Nanobody substitutions against an archaeal ABM domain-containing protein

The nanobody covers a surface of this archaeal ABM domain-containing protein where largely hydrophobic strands are flanked by helices and loops.

Target sequence: MVYLLVKHKIKDYSKFKKAFLNNLDVVKDNGSQGGYIMRNSDDKNEVFVLLRWKDMDSFKKFSESKDTRLKSPKEGTVSNVEAWFFDDVEEF

Starting nanobody (VHH): EVQLVESGGGLVQPGGSLRLSCTASGMISNAFLMGWYRQAPGNQRELAATIIRDGKTTYADSVKGRFTISRDKNTVYLQMNSLKPEDTAVYYCHLSTVGSFLGSDHYWGQGTQVTVSS

A model of the two together, with the target as the first chain:
């Protein structure tokens, strides 16, 4: 199980959430096992998305997909996207 | 803006070796996969080798055992040994990043010519 955390700096949460939900079915169709969208309580223009993947190969297949729905629109973000991958994840 | 700067192409005799390199300028923590694709005249662009963030590699069958991909931070290398005339192509560096909205962004270099000829 691999977790991907993506930090976004955004301009408009409603637009970001709408674009995120439009892509959600595509991401699940390409092997994501779900996750969370989380808005920073101290900075409403910061959104974190946490996604579960079976393994890095599942995410690799997603990143190589030619599904035209998987294109990343550039609108809605104000700063660089940051990403972290986590393995050895344990739930209590 | 992400830019990919390639080097190392050239003319070499059959059986020879070349080492390609590609450095991603402006690359940040969202990089995921780097690789090399190649395109001979009249053909479609095809995968040669990839390396993902955890170090796992993938090779096309036509280059397996002869080519080795490796990565040092923002630079990817392709060591090409035992070169054949069939390896003649423009080689393109490729970068895949984690994009906004759960998408992926793809970036390509300008290409570097590899020519294997007597």
């Amino acid at each position: 199980m691999v977790y991907l955390l993506v930090k976004h700096k955004i301009k408009d949460y409603s637009k970001f959430k709408k674009a995120f939900l439009n892509n959600l079915d595509v991401v699940k169709d390409n092997g994501s096992q779900g996750g969370y969208i989380m808005r920073n309580s101290d900075d409403k223009n910061e959104v974190f998305v946490l996604l579960r993947w079976k393994d890095m190969d599942s995410f690799k297949k997603f990143s190589e997909s030619k599904d035209t729905r998987l294109k990343s629109p550039k609108e809605g973000t104000v700063s660089n996207v940051e990403a972290w991958f986590f393995d050895d994840v344990e739930e209590f | 803006e992400v830019q990919l700067v390639e080097s190392g192409g050239g003319l070499v005799q059959p059986g020879g070796s070349l080492r390609l390199s590609c450095t991603a300028s402006g690359m940040i923590s969202n990089a995921f996969l780097m690789g090399w694709y190649r395109q001979a005249p009249g053909n479609q662009r095809e995968l040669a080798a990839t390396i993902i963030r955890d170090g796992k590699t993938t090779y096309a069958d036509s280059v397996k055992g002869r080519f080795t991909i490796s990565r040092d931070k923002n630079t990817v290398y392709l060591q090409m040994n035992s070169l054949k005339p069939e390896d003649t192509a423009v080689y393109y560096c490729h970068l895949s990043t984690v994009g906004s909205f759960l998408g992926s962004d793809h970036y390509w270099g300008q290409g570097t010519q590899v020519t294997v000829s007597s």

Numbering runs sequentially along each chain, without an antibody scheme. All structures and changes in binding are computed by a model, not measured. Each mutant is made from and compared with the reference, the best design so far, and substitutions carry forward only where stated.

Mutant 1. L33W+T58L changes Leu33 in CDR1, which rests against target Lys60, and Thr58 in CDR2, which grazes the same lysine. The pair underperforms in silico. No reliable binding mode emerges, so contacts cannot explain the loss or assign it to either substitution.

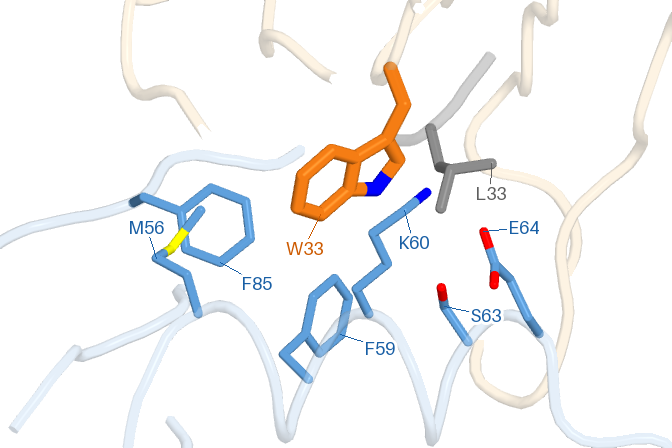
L33W is shown near target Phe59, Lys60 and Glu64, with the old side chain gray, the new one orange and target residues blue. The close-ups each come from a single predicted structure, whose polar contacts are dashed; the text follows the consensus of the predictions, so the two can differ.

Mutant 2. I52F+T58W puts aromatics in place of Ile52, which contacts target Met56 and Lys60, and the peripheral Thr58. The change is predicted to be harmless. Phe52 adds target Phe59 and Trp58 finds no lasting partner, while binder Phe32 and Leu33 lose contacts, so gains and losses may cancel.

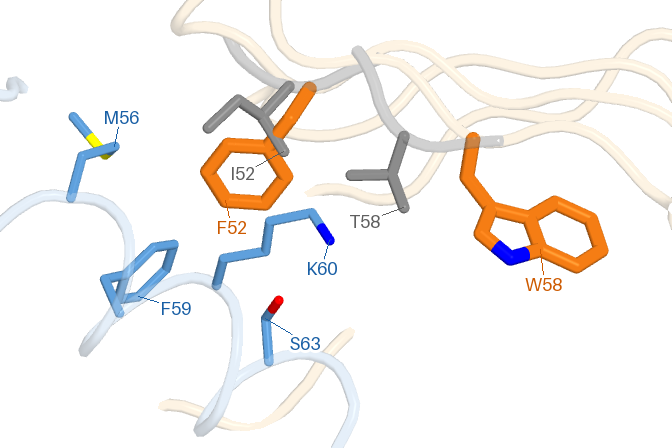
I52F+T58W is shown with target Met56, Phe59 and Lys60.

Mutant 3. L33F enlarges the leucine lying against target Lys60. Predicted binding is about unchanged. Phe33 meets target Glu64 instead, and binder Arg53 and Phe101 lose hydrogen bonds; the ring seems to relocate contact without improving it.

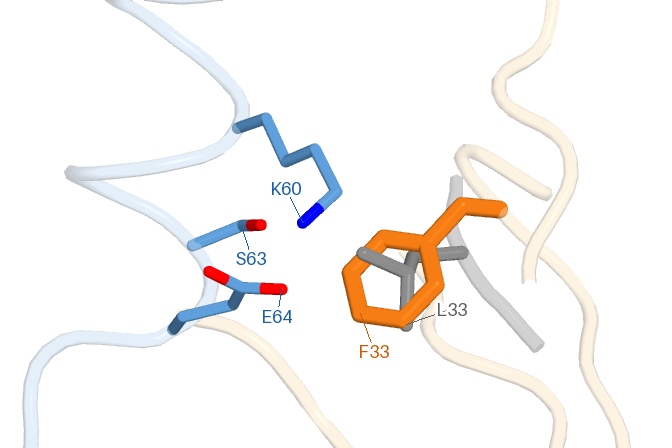
L33F appears beside target Lys60, Ser63 and Glu64.

Mutant 4. S100F replaces a CDR3 serine that only brushes target His8, Pro73 and Val81. The mutant ties with the reference in silico. Phe100 reaches target Ser72 and Thr77, a gain perhaps offset by the lost hydrogen bond between the binder's Phe101 backbone and target Asn23.

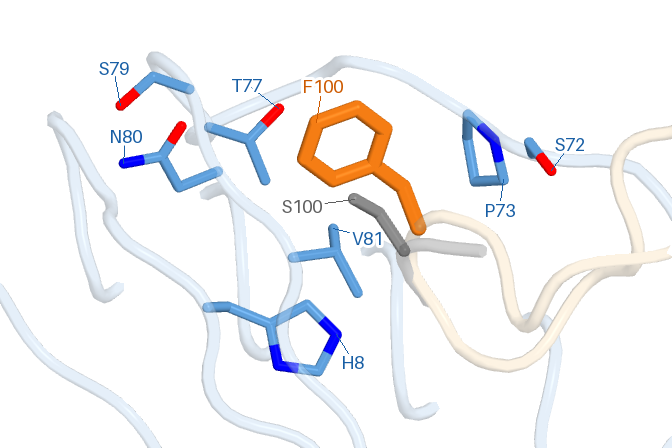
S100F is drawn with target His8, Ser72, Pro73 and Thr77.

Mutant 5. L33G+I52F removes the leucine side chain on target Lys60 and enlarges the isoleucine on target Met56 and Lys60. Together they are predicted to be harmless. Gly33 loses contact, Phe52 retains Lys60, and a salt bridge from binder Asp54 to target Lys60 replaces that from binder Lys56 to target Asp57. This edge of the interface appears adaptable.

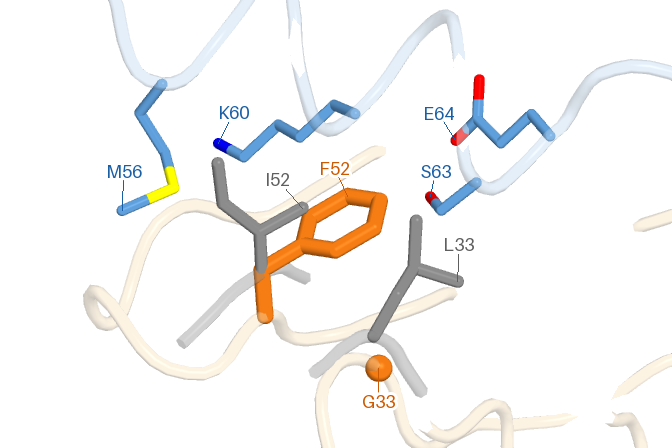
L33G+I52F is shown near target Met56 and Lys60.

Mutant 6. S96L+G103R alters two small CDR3 residues in marginal contact with target Ser63 and Phe62, respectively. It outperforms in silico and becomes the reference. Leu96 lies against target Ser63, while Arg103 runs along target Leu70, Lys71 and Ser72 and hydrogen-bonds to the Leu70 backbone. The longer side chains probably close gaps, though this mutant cannot divide the credit.

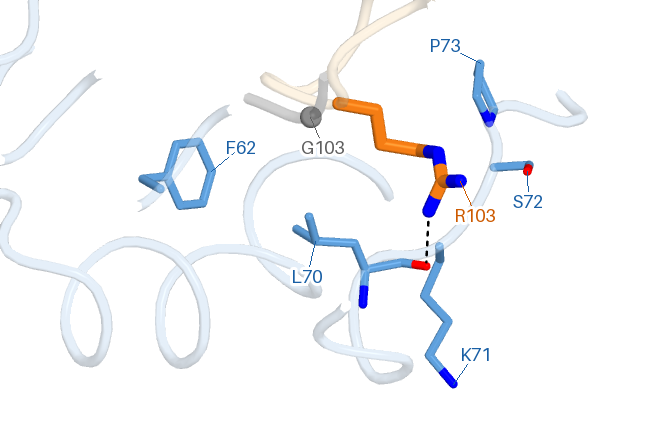
G103R is shown with target Phe62, Leu70, Lys71 and Ser72.

Mutant 7. L102M exchanges the CDR3 leucine that touches target Phe20, Val27, Leu51 and Phe62. The substitution is predicted to be helpful and is kept. Met102 contacts target Leu4, Val6, Val49, Leu51 and Trp53 on the strands, plus helical Phe59. Its flexible, unbranched chain likely fits this hydrophobic pocket better than branched leucine does.

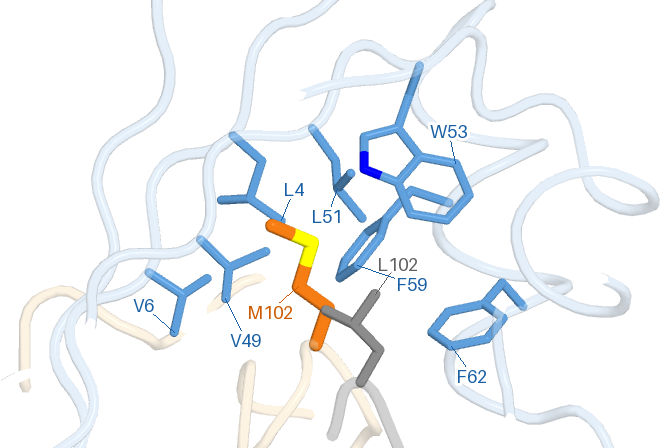
L102M appears among target Leu4, Val6, Val49, Leu51 and Trp53.

Mutant 8. V98A trims a CDR3 valine seated against target Val6, Phe59, Ala83 and Phe85. The model predicts harm. Ala98 touches only target Leu4, and binder Ser104 loses its backbone hydrogen bond with target Ser63. Alanine presumably leaves hydrophobic space unfilled.

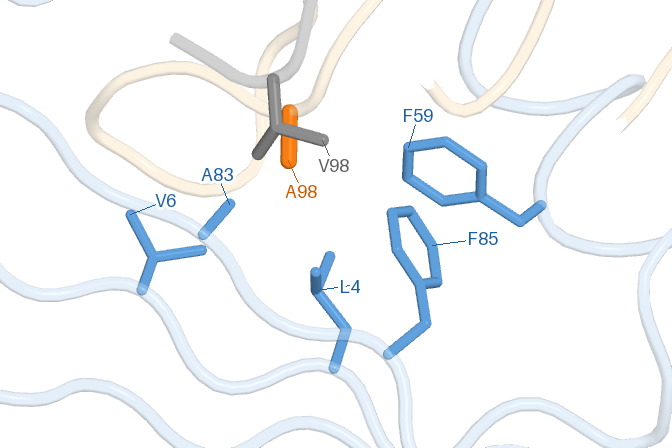
V98A is drawn with target Leu4, Val6, Phe59, Ala83 and Phe85.

Mutant 9. R103G reverts the arginine, which in this reference leans on target Phe62 and hydrogen-bonds to the backbone of Phe62 and Ser65. The reversion underperforms in silico. Gly103 makes no stable contact, and binder Phe101 and Ser104 lose backbone hydrogen bonds. With Leu96 still present, this isolates a contribution from arginine, which may anchor CDR3.

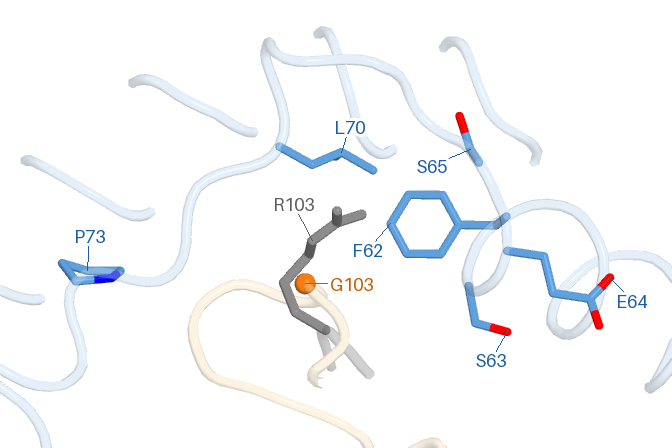
R103G is shown beside target Phe62, Ser63 and Ser65.

Mutant 10. F32I+M102L changes Phe32, which contacts target Met56, Phe59, Lys60 and Phe85, and the methionine in the strand pocket. The combination is predicted to be harmful. The nanobody shifts, Ile32 moves toward the strands, and Leu102 returns to target Phe20, Val27 and Leu51. Mutant 7 suggests that losing methionine contributes; the effect of Ile32 alone is unknown.

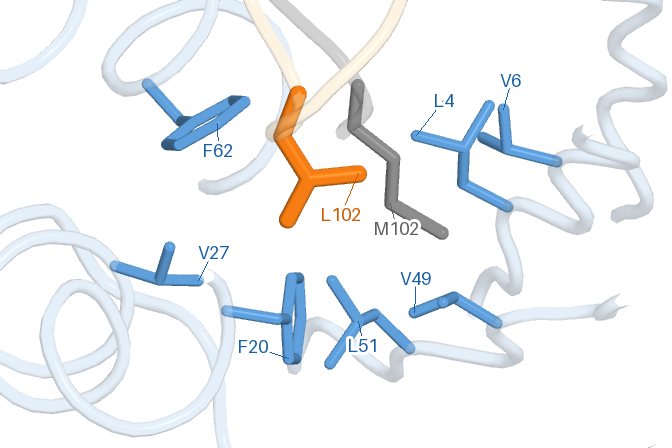
M102L appears with target Phe20, Val27, Val49 and Leu51.

Mutant 11. V98H+S104Y replaces the valine on target Val6, Phe59, Ala83 and Phe85, and a serine hydrogen-bonded to target Ser63. In silico it underperforms by a wide margin. The model cannot place the nanobody reliably, so new contacts are unknown. Either a polar histidine in a hydrophobic patch or a bulky tyrosine against the helix could be responsible.

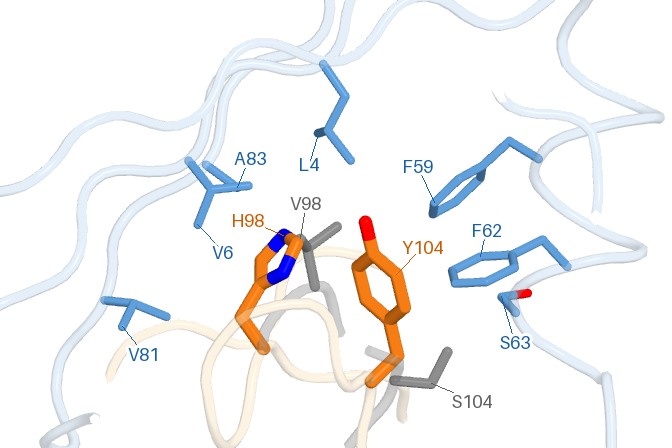
V98H+S104Y is shown with target Val6, Phe59, Ser63 and Ala83.

Mutant 12. L33F+D54P alters the leucine on target Lys60 and a CDR2 aspartate that skims target Met56. This pair is predicted to be harmful. The binding mode shifts: Phe33 takes target Phe59 and Phe85 from binder Phe32, and Pro54 has no consistent partner. Since L33F was neutral in an earlier reference, proline's rigid backbone, or the combination, is the likelier cause.

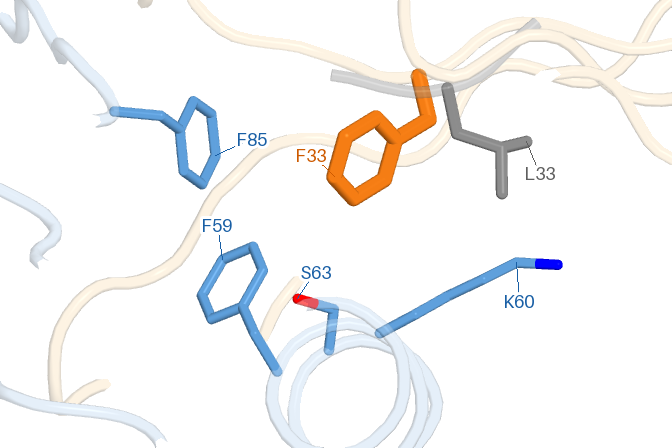
L33F is drawn near target Phe59, Lys60 and Phe85.

Mutant 13. L96M+G99E changes Leu96, now against target Glu64, and Gly99, at the fringe of target Val81. It underperforms the reference in silico. Met96 moves to target Ser63, Glu99 hardly engages, and binder Met102 loses target Leu4, Val6 and Val49. One or both substitutions may unseat methionine from its pocket.

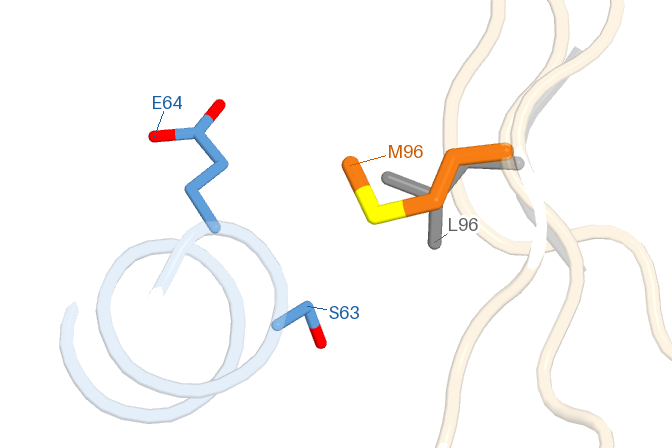
L96M is shown with target Ser63 and Glu64.

Mutant 14. L33S+K56P replaces the leucine on target Lys60 and the lysine salt-bridged to target Asp57. The prediction is that the pair is harmless. Neither new residue holds a target contact, which suggests that both old interactions are dispensable.

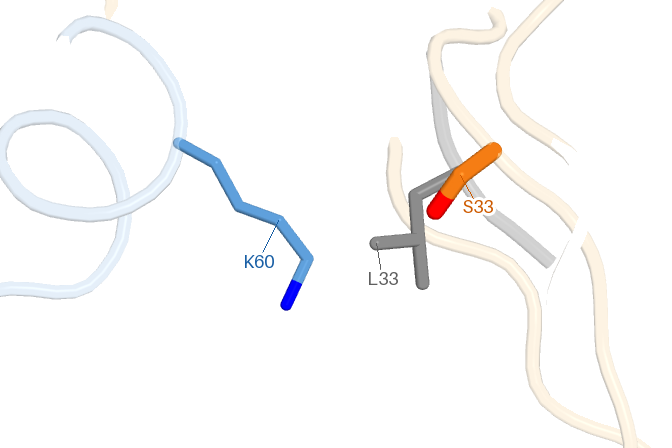
L33S appears next to target Lys60.

Mutant 15. I52L moves the branch point of the CDR2 side chain touching target Met56. It strongly outperforms in silico and becomes the reference. Leu52 contacts target Lys60, while binder Asn30 gains contact with target Glu82 and hydrogen bonds to the backbone of Val81 and Ala83. The new shape may let CDR1 settle against that strand, although the contacts do not fully explain so large a gain.

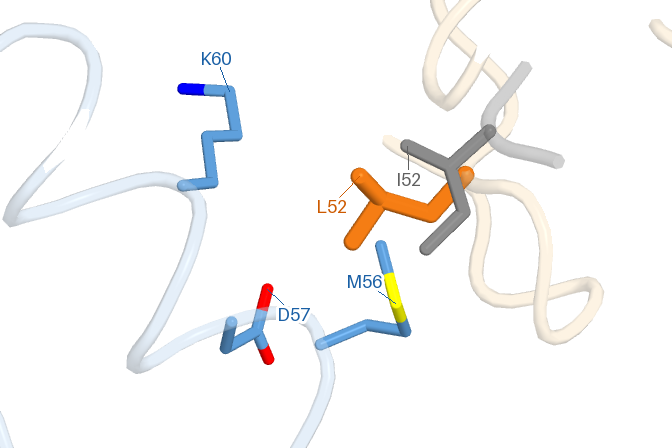
I52L is shown with target Met56, Asp57 and Lys60.

Mutant 16. R103S shortens the arginine, now hydrogen-bonded to the backbone of target Phe62, Ser63 and Ser65. It is predicted to be very harmful. Ser103 merely grazes target Ser63, and binder Ser104 and His106 lose hydrogen bonds to target Glu64. Like glycine, serine probably lacks the reach to engage this helix end.

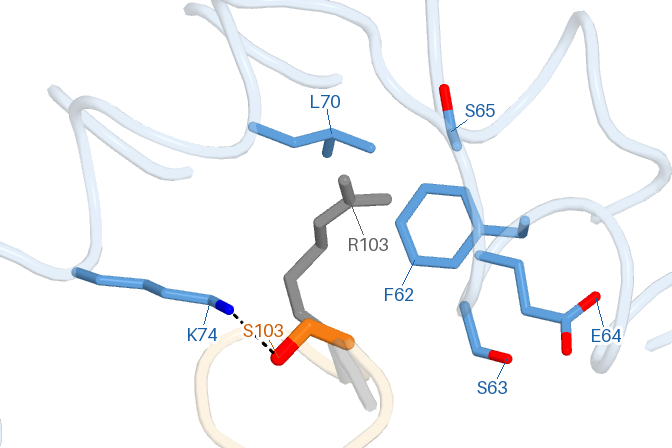
R103S is drawn with target Phe62, Ser63, Glu64 and Ser65.

Mutant 17. N30S shortens the asparagine that touches target Glu82 and bonds to the backbone of target Val81 and Ala83. Computed binding stays level. Ser30 keeps the Ala83 hydrogen bond, which may be all this position needs.

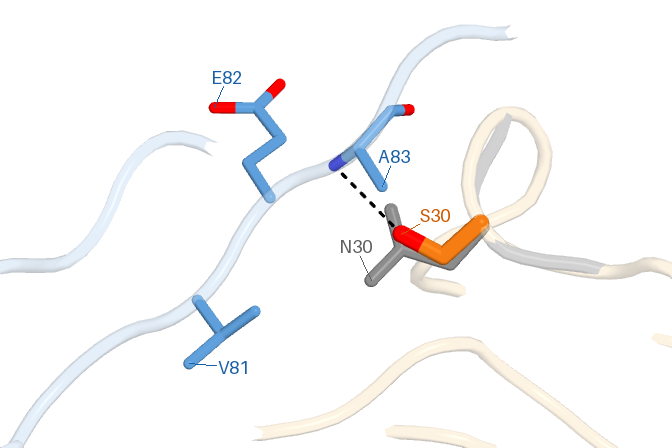
N30S appears beside target Val81, Glu82 and Ala83.

Mutant 18. F101L+S104D changes Phe101, set among target Phe16, Ala19, Phe20 and Pro73, and Ser104, hydrogen-bonded to target Ser63 and Glu64. The mutant underperforms severely in silico. Leu101 keeps the same partners, but Asp104 loses the hydrogen bonds and brings negative charge near target Glu64; binder Asn30 also loses strand contacts. Repulsion is a plausible cause, though a cost from the smaller Leu101 cannot be excluded.

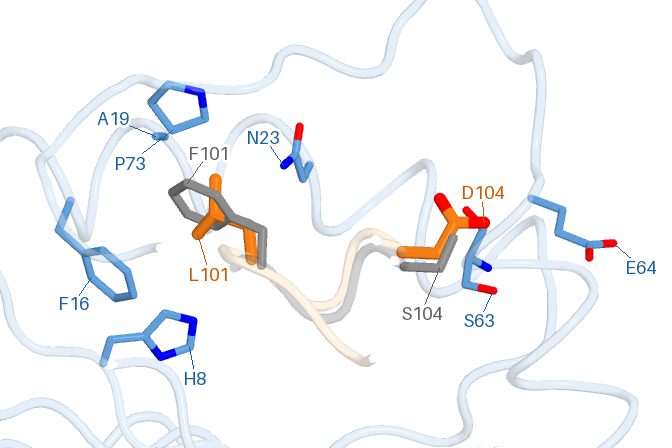
F101L+S104D is shown with target Phe16, Ala19, Ser63, Glu64 and Pro73.

The best design overall is mutant 15, carrying I52L+S96L+L102M+G103R. It far outperforms the starting nanobody in silico, and its interface is predicted with confidence.

Final sequence: EVQLVESGGGLVQPGGSLRLSCTASGMISNAFLMGWYRQAPGNQRELAATILRDGKTTYADSVKGRFTISRDKNTVYLQMNSLKPEDTAVYYCHLLTVGSFMRSDHYWGQGTQVTVSS

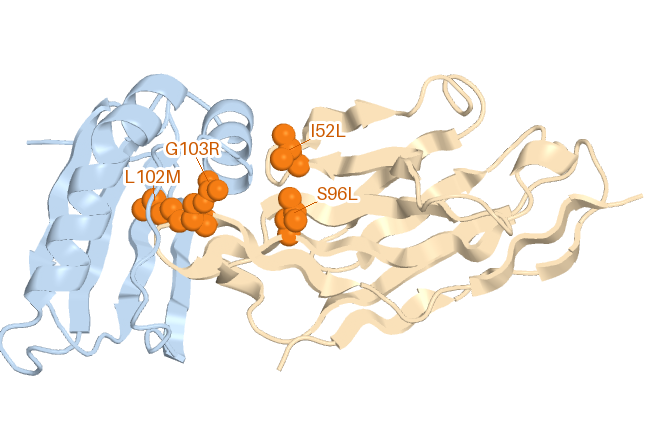
The final complex shows the target in pale blue and the binder in pale orange, with side chains that differ from the start as orange spheres.

The predictions favor a binder whose CDR3 fills the target's hydrophobic surface: valine rather than alanine at 98, and flexible methionine rather than leucine at 102. Binder Phe32 and Phe101 cover neighbouring hydrophobic residues, though neither is tested alone. At the target's Phe62 to Ser65 helix end, they favor a long hydrogen-bond donor, binder Arg103, and probably a small neutral residue such as serine at 104. In CDR2, leucine is preferred at 52.

Binder position 30 accepts asparagine or serine, and positions 33 and 56 can give up their contacts with little predicted cost. The changes to avoid are shrinking 98 or 103 and, on the weaker evidence of paired substitutions, placing a bulky polar residue at 98, an acid at 99, an acid or large ring at 104, or proline at 54.